The target is a periplasmic heavy metal sensor from Acidipila sp. EB88, or possibly one domain of it. Its binding site is a largely helical surface where greasy methionines lie among charged residues, many of them arginines.

Target sequence: MSPDRELEHLTKALNLSSDQQAQIKPILQDRQTQMMQIHEDTSTARPDKMAKMKSLDEASNSKLEAVLTADQKPKYEKMIADRKARMQEMRESHQNGGDAQPQ

Starting binder, a 68-residue minibinder: NEEEEAESSEGKTPAEQRAEALAVARKILANPVFRGMSREFLIFFLLTFQVYSPDEIDRILEAIKELA

Predicted structure:
């Protein structure tokens, strides 16, 4: 699963230049590589993996913002906020799906 | 034969939506890393890194259950 889908989405939403696309693509690729490493790390418990994943996402967002113009940054921050809201909504809709551990 | 250019860009039928969800689900199940992901981690990945909509993700998760 390639980061090209996300890069295309960002390009359309933010009107990224070719130079910005070239700088952002490796950021997205590195994020996906690190996500795979976090998941494959058998020494990390599942809640800690999710915490590491959230930290990875935040670091990657900061790297993307460094590539963006002052006009693009607020649009990107809104995209992040919208995704966080959708993530929270999906967590709540799926939270009853056996995540609770009976004794 | 009728022309097929109508509604080719966004208006997907339920059968097309299901076929796409199954295709993504098969890619996930074929990769041991993705197959072992918790549901929350997988939702995070599909939503944030792959930019699927919540409706698409729900269909993908259902397709995974059907194929698994």
């Amino acid at each position: 699963m390639s980061p090209d889908r996300e890069l295309e989405h960002l390009t359309k939403a933010l009107n990224l230049s070719s130079d910005q696309q070239a700088q952002i693509k490796p950021i997205l690729q590195d994020r996906q590589t690190q996500m795979m490493q976090i998941h494959e790390d058998t020494s990390t418990a599942r809640p800690d993996k999710m915490a590491k994943m959230k930290s990875l996402d935040e670091a990657s967002n900061s790297k993307l913002e460094a590539v963006l113009t002052a006009d693009q940054k607020p649009k990107y921050e809104k995209m992040i906020a919208d995704r966080k809201a959708r993530m929270q909504e999906m967590r709540e809709s799926h939270q009853n799906g056996g995540d609770a551990q009976p004794q | 034969n009728e022309e097929e250019e109508a509604e080719s860009s966004e208006g997907k039928t339920p059968a097309e939506q299901r076929a796409e969800a199954l295709a993504v689900a098969r890619k996930i199940l074929a990769n041991p890393v993705f197959r072992g992901m918790s549901r929350e981690f997988l939702i995070f990945f599909l939503l944030t890194f792959q930019v699927y909509s919540p409706d698409e993700i729900d269909r993908i998760l259902e397709a995974i259950k059907e194929l698994a």

Every structure and binding effect here is computed, and none has been measured. Swaps are always in the binder, and the partners they touch belong to the target. Each variant is compared with the parent, the best design so far.

## Positions 37 and 49

Binder Met37 rests on target Met35 and His39, and Phe49 on Arg31, Met35 and Met53. What happens with Met37Tyr and Phe49Lys together? The variant ranks lower, with no reliable bound structure. Lysine may sit poorly beside Arg31, though either swap could be responsible.

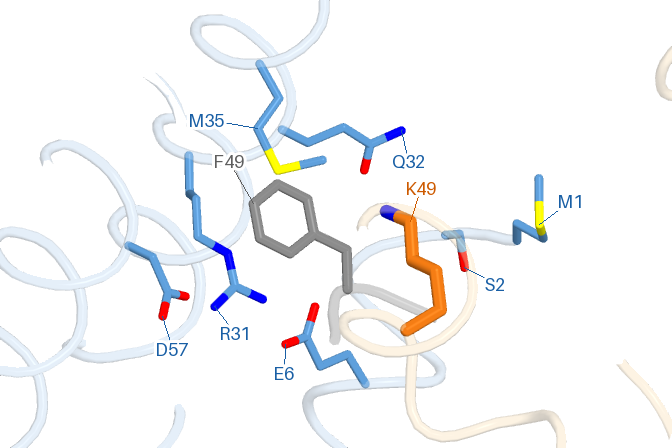
Phe49Lys near target Arg31, Met35 and Asp57, with the old side chain gray, the new orange and target residues blue. These views use one predicted model apiece and draw its polar contacts as dashes; the text follows the consensus of the predictions, so the two can differ.

## Histidine at 49

What about Phe49His alone, at that same spot against Arg31, Met35 and Met53? Computed binding goes up, and this variant becomes the parent. Histidine keeps Arg31, gives up the methionines and hydrogen-bonds to target Asp57. A polar ring probably suits this charged border better than a greasy one.

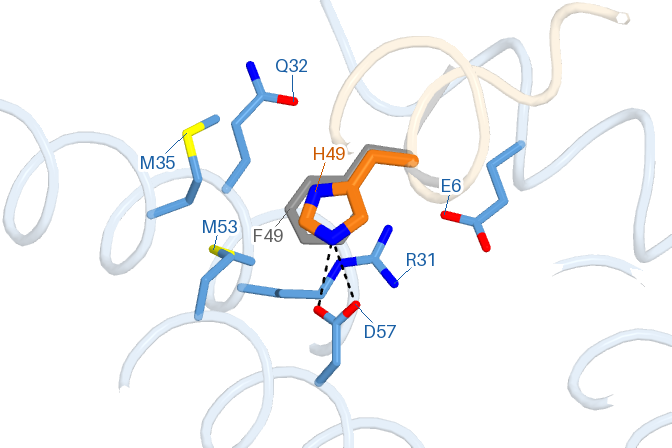
Phe49His among target Arg31, Met35, Met53 and Asp57.

## Positions 24, 40, 46 and 52

Val24 touches target Met1, which Leu46 only grazes. Binder Glu40 meets Met50 and forms a salt bridge with Arg91, and Tyr52 lies against Arg5. How do Val24Ile, Glu40Gly, Leu46Lys and Tyr52Gln fare? They are predicted to destabilize the complex greatly, leaving its arrangement uncertain. Glycine cannot keep the salt bridge and tends to loosen helices, one plausible cause among several.

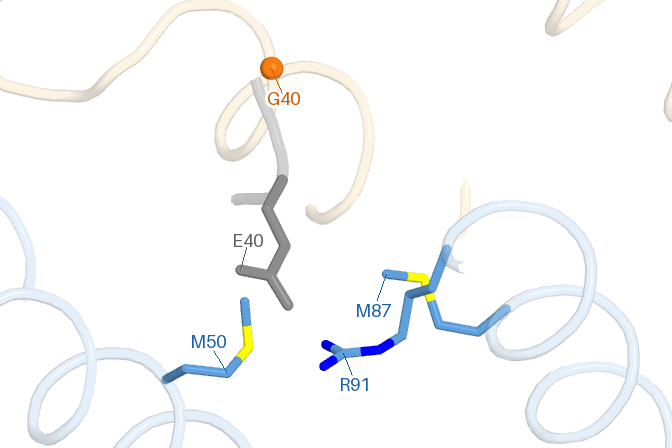
Glu40Gly, laid onto the parent's pose, near target Met50, Met87 and Arg91.

## Positions 1, 41, 48 and 52

Phe41 contacts target Met35, His39, Met50 and Met53, Thr48 makes a backbone hydrogen bond to Arg83, Tyr52 touches Arg5, and Asn1 has no regular partner. What follows from Asn1Ser, Phe41Glu, Thr48Asn and Tyr52Phe? The set is predicted to improve binding, and all four are carried forward.

Glu41 keeps Met50 and forms a salt bridge with target Arg46, while the other three behave as before. Nearby, binder Gly36 gains a backbone hydrogen bond to Arg46. Engaging this arginine is a likely explanation, though no swap is isolated.

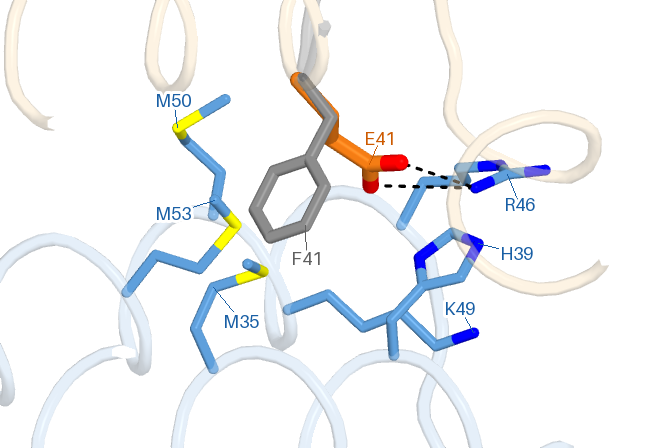
Phe41Glu beside target His39, Arg46, Met50 and Met53.

## Positions 44 and 52

Phe44 nestles among target Met50, Met53, Lys54, Asp57 and Met87, and Phe52 leans on Arg5. What do Phe44Trp and Phe52Asp do? Computed binding goes down sharply, and the binder cannot be placed with confidence. Tryptophan may crowd the pocket, or aspartate's charge may not make up for the lost ring.

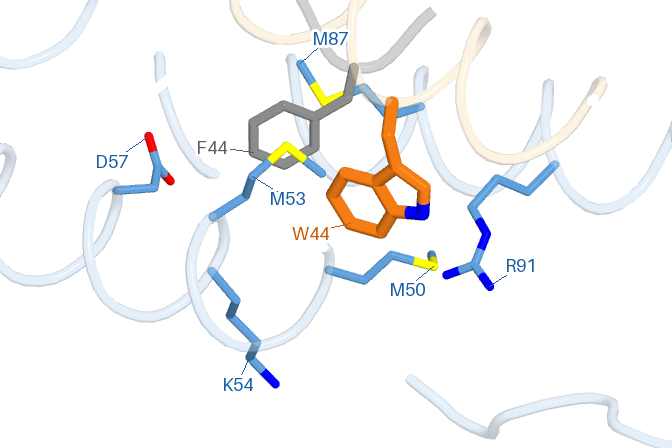
Phe44Trp among target Met50, Met53, Asp57 and Met87.

## Positions 36, 38, 40 and 47

Gly36 and Ser38 engage target Arg46, binder Glu40 meets Met50 and Arg91, and Leu47 covers Arg86 and Met87. Where do Gly36Glu, Ser38Arg, Glu40Leu and Leu47Ala lead? The variant ranks far lower and has no trustworthy pose. Like charges near Arg46, a missing salt bridge and reduced packing could all contribute.

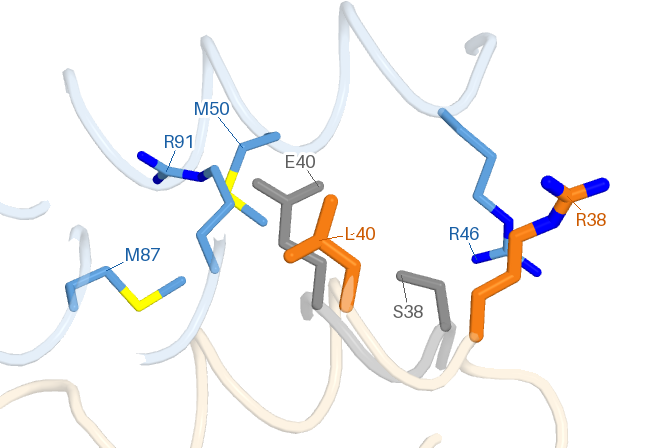
Glu40Leu and Ser38Arg, laid onto the parent's pose, near target Arg46 and Arg91.

## Valine at 36

Gly36 hydrogen-bonds to target Arg46 through its backbone, so what does Gly36Val change? The swap is predicted to be harmless but no help, and the parent stays. The bond survives, presumably because it needs no particular side chain.

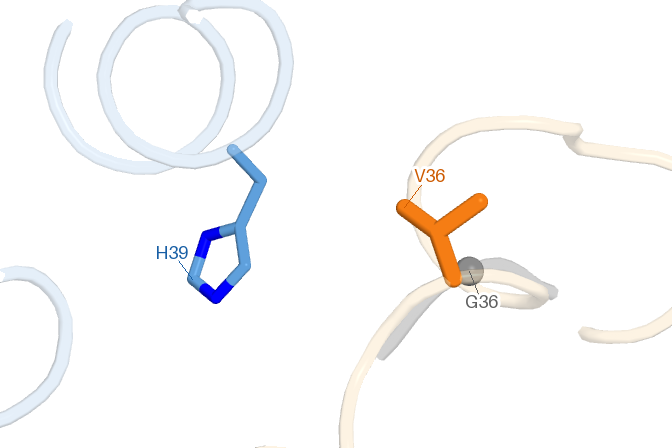
Gly36Val near target His39.

## Positions 34, 41, 51 and 58

Phe34 touches target Met1, Met35 and Met36, Glu41 meets Arg46 and Met50, Val51 contacts Arg5, Glu6 and His9, and Asp58 hydrogen-bonds to His94. How does the binder take Phe34Leu, Glu41Tyr, Val51Ser and Asp58Asn? It ranks lower.

Leu34 loses Met35, Ser51 adds a hydrogen bond to Arg83, and Asn58 keeps His94. Tyr41 lies on His39 and Met50 without the salt bridge, and binder Gly36 and Ser38 also release Arg46. Losing that arginine may be the main cost.

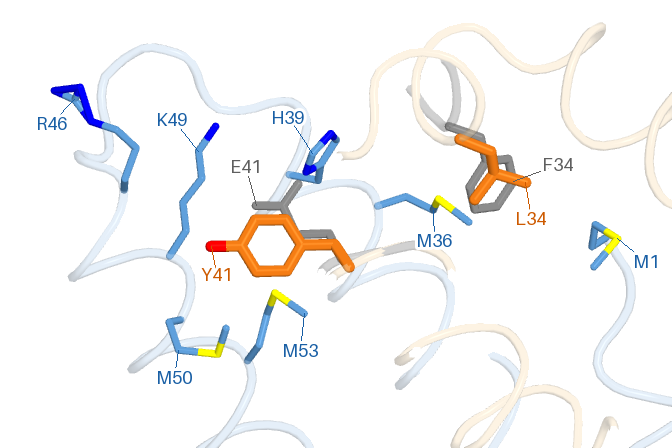
Glu41Tyr and Phe34Leu near target Met1, Met36, His39 and Arg46.

## Positions 37 and 51

Met37 touches target Met35 and His39, and Val51 touches Arg5, Glu6 and His9. What comes of Met37Phe with Val51Ala? The pair is predicted to stabilize the complex, giving a new parent.

Phe37 adds target Met36, while Ala51 keeps His9 and makes a backbone hydrogen bond to Arg5. Binder Arg39 and Gln50 gain hydrogen bonds to His94 and Gln32, respectively, although Phe34 loses two methionine contacts. A broader ring and a smaller loop residue may seat the binder better, but their shares cannot be separated.

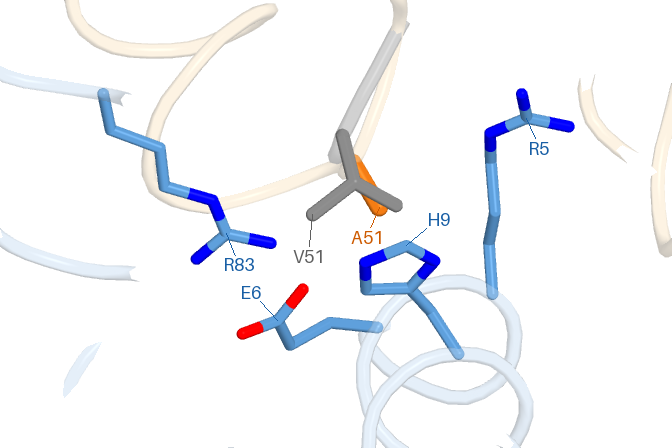
Val51Ala near target Arg5, Glu6, His9 and Arg83.

## Aspartate at 2

Does Glu2Asp matter, given that Glu2 has no lasting target contact? Computed binding is essentially unchanged, and the swap is not kept. Asp2 also finds no partner. Binder Arg39 loses its hydrogen bond to His94, apparently at little cost.

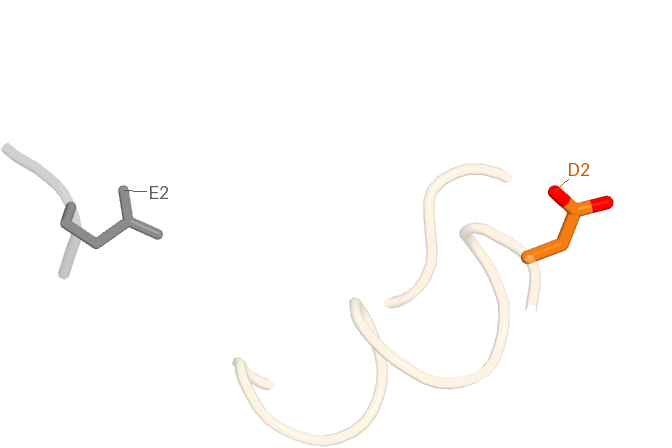
Glu2Asp, with the parent laid onto the variant's pose and no target residue close enough to draw.

## Positions 37, 39, 41 and 44

Phe37 covers target Met35, Met36 and His39, and Arg39 holds His94. Glu41 engages His39, Arg46 and Met53, while Phe44 contacts Met53, Asp57 and Met87. What is the effect of Phe37Tyr, Arg39Lys, Glu41Gln and Phe44Trp? They are predicted to impair binding severely, and no dependable complex emerges. Neutralizing Glu41 and enlarging Phe44 are both reasonable suspects.

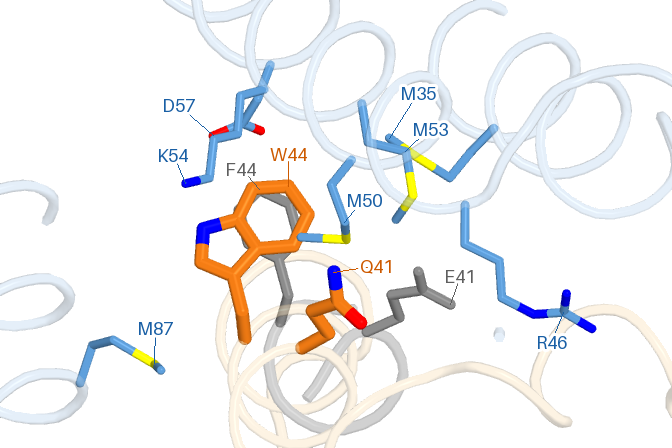
Phe44Trp and Glu41Gln near target Arg46, Met53, Asp57 and Met87.

## Positions 7, 37, 43 and 48

Glu7 has no steady partner, Phe37 covers target Met35, Met36 and His39, Ile43 meets Met87, Met90 and His94, and Asn48 bonds to Arg83. How do Glu7Lys, Phe37Tyr, Ile43Val and Asn48Tyr perform? The variant ranks much lower, its pose unresolved. All three variants with Tyr37 fall behind, so its hydroxyl may be unwelcome among methionines, but it always comes with other swaps.

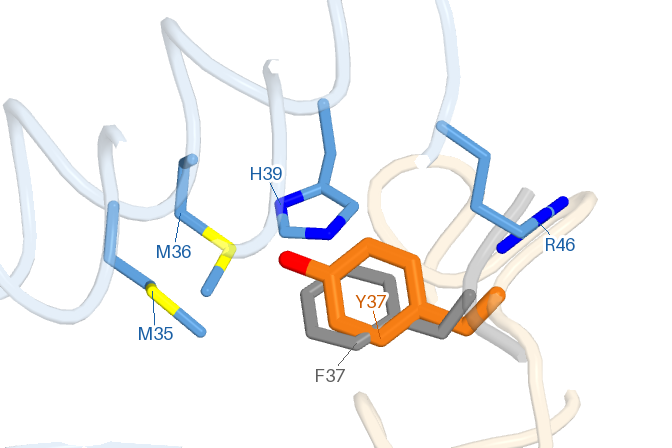
Phe37Tyr, laid onto the parent's pose, beside target Met35, Met36 and His39.

## Positions 24 and 47

Val24 touches target Met1, and Leu47 lies on Arg83, Arg86 and Met87. What do Val24Thr and Leu47Ile bring? Computed binding goes down. Both keep their partners, so the immediate contacts do not explain it, though binder Gln50 and Arg39 lose hydrogen bonds to Gln32 and His94.

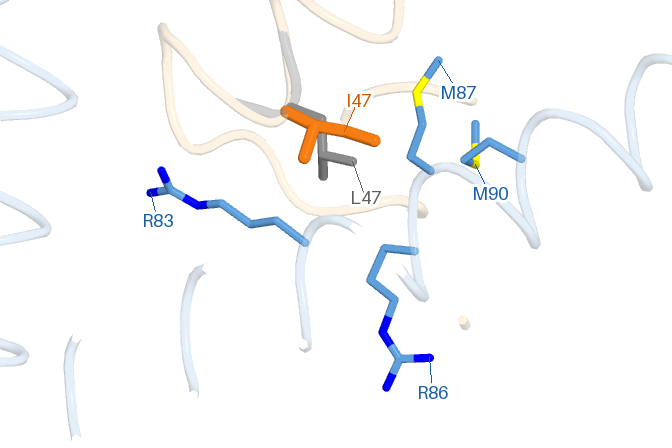
Leu47Ile against target Arg83, Arg86 and Met87.

## Aspartate at 40

Binder Glu40 touches target Met50 and pairs with Arg91. What does the shorter acid of Glu40Asp do? It ranks about level, and the parent is retained. Asp40 keeps the salt bridge while Met50 and several of the binder's contacts with His94 slip away, suggesting that charge matters more here than length.

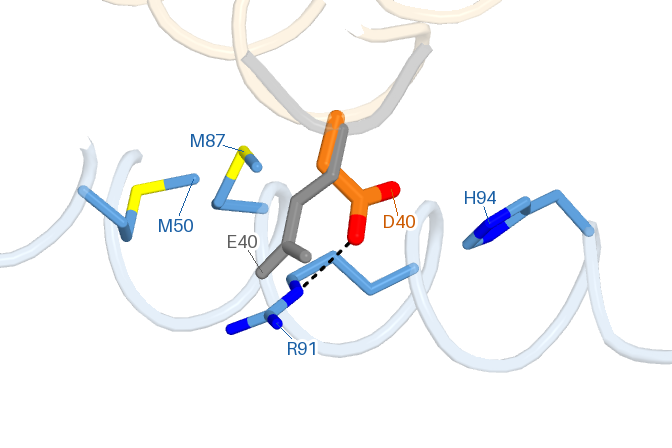
Glu40Asp near target Met50, Arg91 and His94.

## Positions 46 and 54

Leu46 brushes target Met1, and Pro54 sits against Arg86 and Met90. What happens under Leu46Ile and Pro54Arg? The pair is predicted to be very harmful, with no credible placement. Arg86 may repel the new arginine, or isoleucine may disturb the binder's own packing.

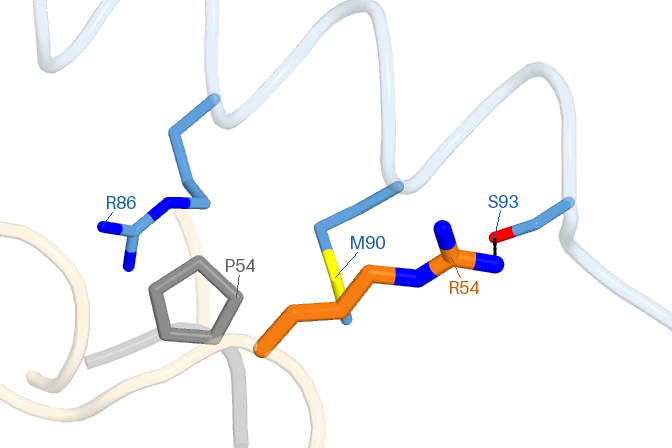
Pro54Arg near target Arg86, Met90 and Ser93.

## Positions 44 and 54

With Phe44 on target Met53, Asp57 and Met87, and Pro54 on Arg86 and Met90, how do Phe44Leu and Pro54Lys compare? Computed binding goes down steeply, and the pose is in doubt. Leucine may underfill the pocket, while lysine again brings positive charge toward Arg86.

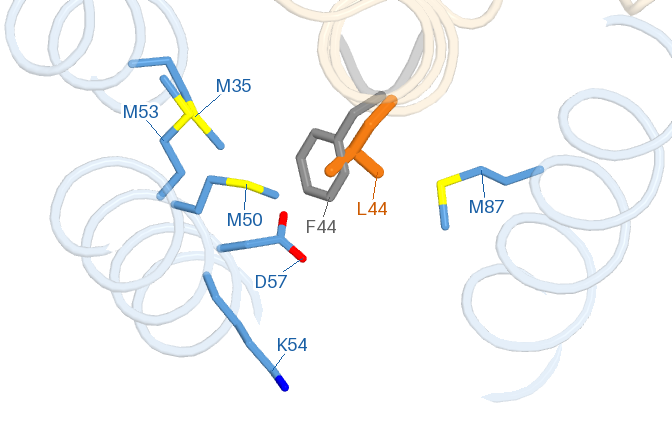
Phe44Leu among target Met53, Asp57 and Met87.

## Positions 39 and 41

Arg39 holds target His94, and Glu41 engages His39, Arg46 and Met53. What results from Arg39Tyr with Glu41Ile? They are predicted to destabilize the complex strongly, leaving no reliable structure. Isoleucine cannot form the Arg46 salt bridge, a likely cost, though tyrosine may contribute.

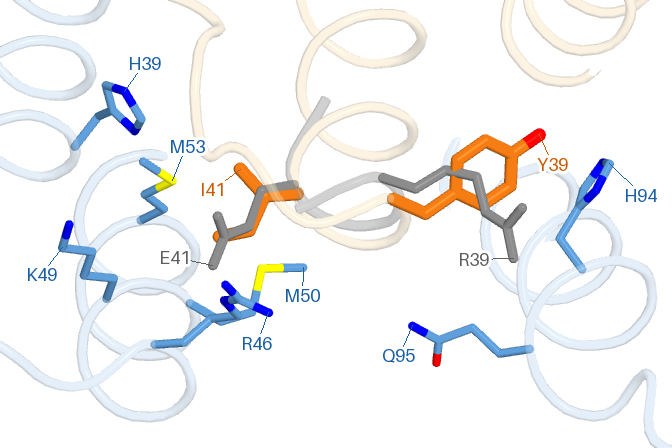
Glu41Ile and Arg39Tyr near target His39, Arg46 and His94.

## Arginine at 49

His49 touches target Arg31 and Met35 and hydrogen-bonds to Asp57. What does His49Arg make of these neighbors? This swap alone is predicted to impair binding greatly, and the pose becomes uncertain. A long cation may fit badly beside Arg31 despite the nearby acid, which also agrees with the Lys49 variant.

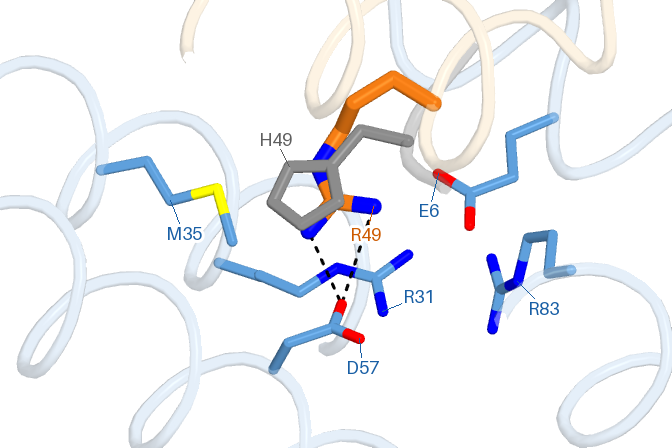
His49Arg among target Arg31, Met35 and Asp57.

## Lysine at 52

Phe52 lies against target Arg5, so how does Phe52Lys fare? It ranks far lower, without a convincing pose. Lysine removes the ring and brings a like charge. Since variants with glutamine or aspartate here also fall far behind, a flat face against Arg5 is probably what counts.

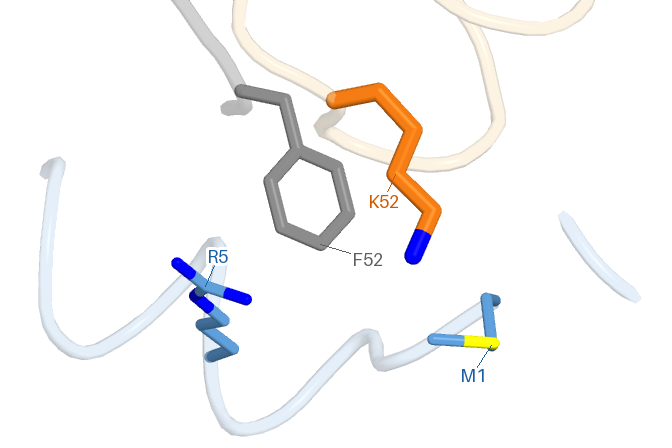
Phe52Lys near target Met1 and Arg5.

## What the target wants

The best design carries Asn1Ser, Met37Phe, Phe41Glu, Thr48Asn, Phe49His, Val51Ala and Tyr52Phe. It ranks far higher than the start, with a confidently predicted interface.

Final sequence: SEEEEAESSEGKTPAEQRAEALAVARKILANPVFRGFSREELIFFLLNHQAFSPDEIDRILEAIKELA

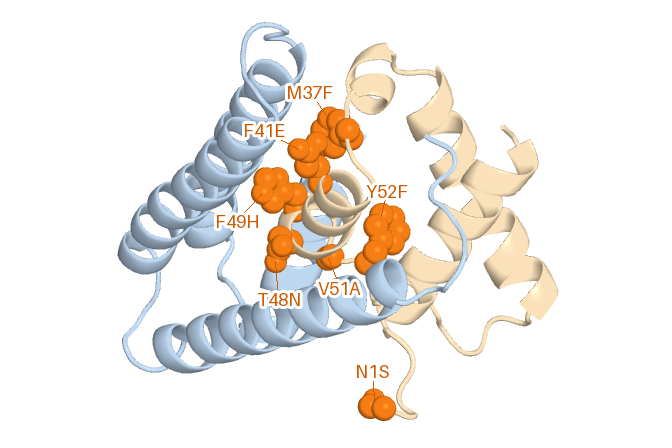
The final complex, with the target pale blue, the binder pale orange and side chains that differ from the start as orange spheres.

The predictions favor a greasy center, with binder Phe37, Ile43, Phe44, Phe45 and Leu47 on the target's methionines. Around it, they favor acids at binder positions 40 and 41 for target Arg91 and Arg46, histidine at 49 for Asp57, and an aromatic ring at 52 for Arg5. Alanine suits position 51, and positions 2 and 36 tolerate the single swaps tried.

The clearest things to avoid are arginine at 49 and lysine at 52. With less certainty, since the swaps come in groups, the predictions also disfavor positive charge at 54, tyrosine at 37, resizing Phe44 and removing either acid.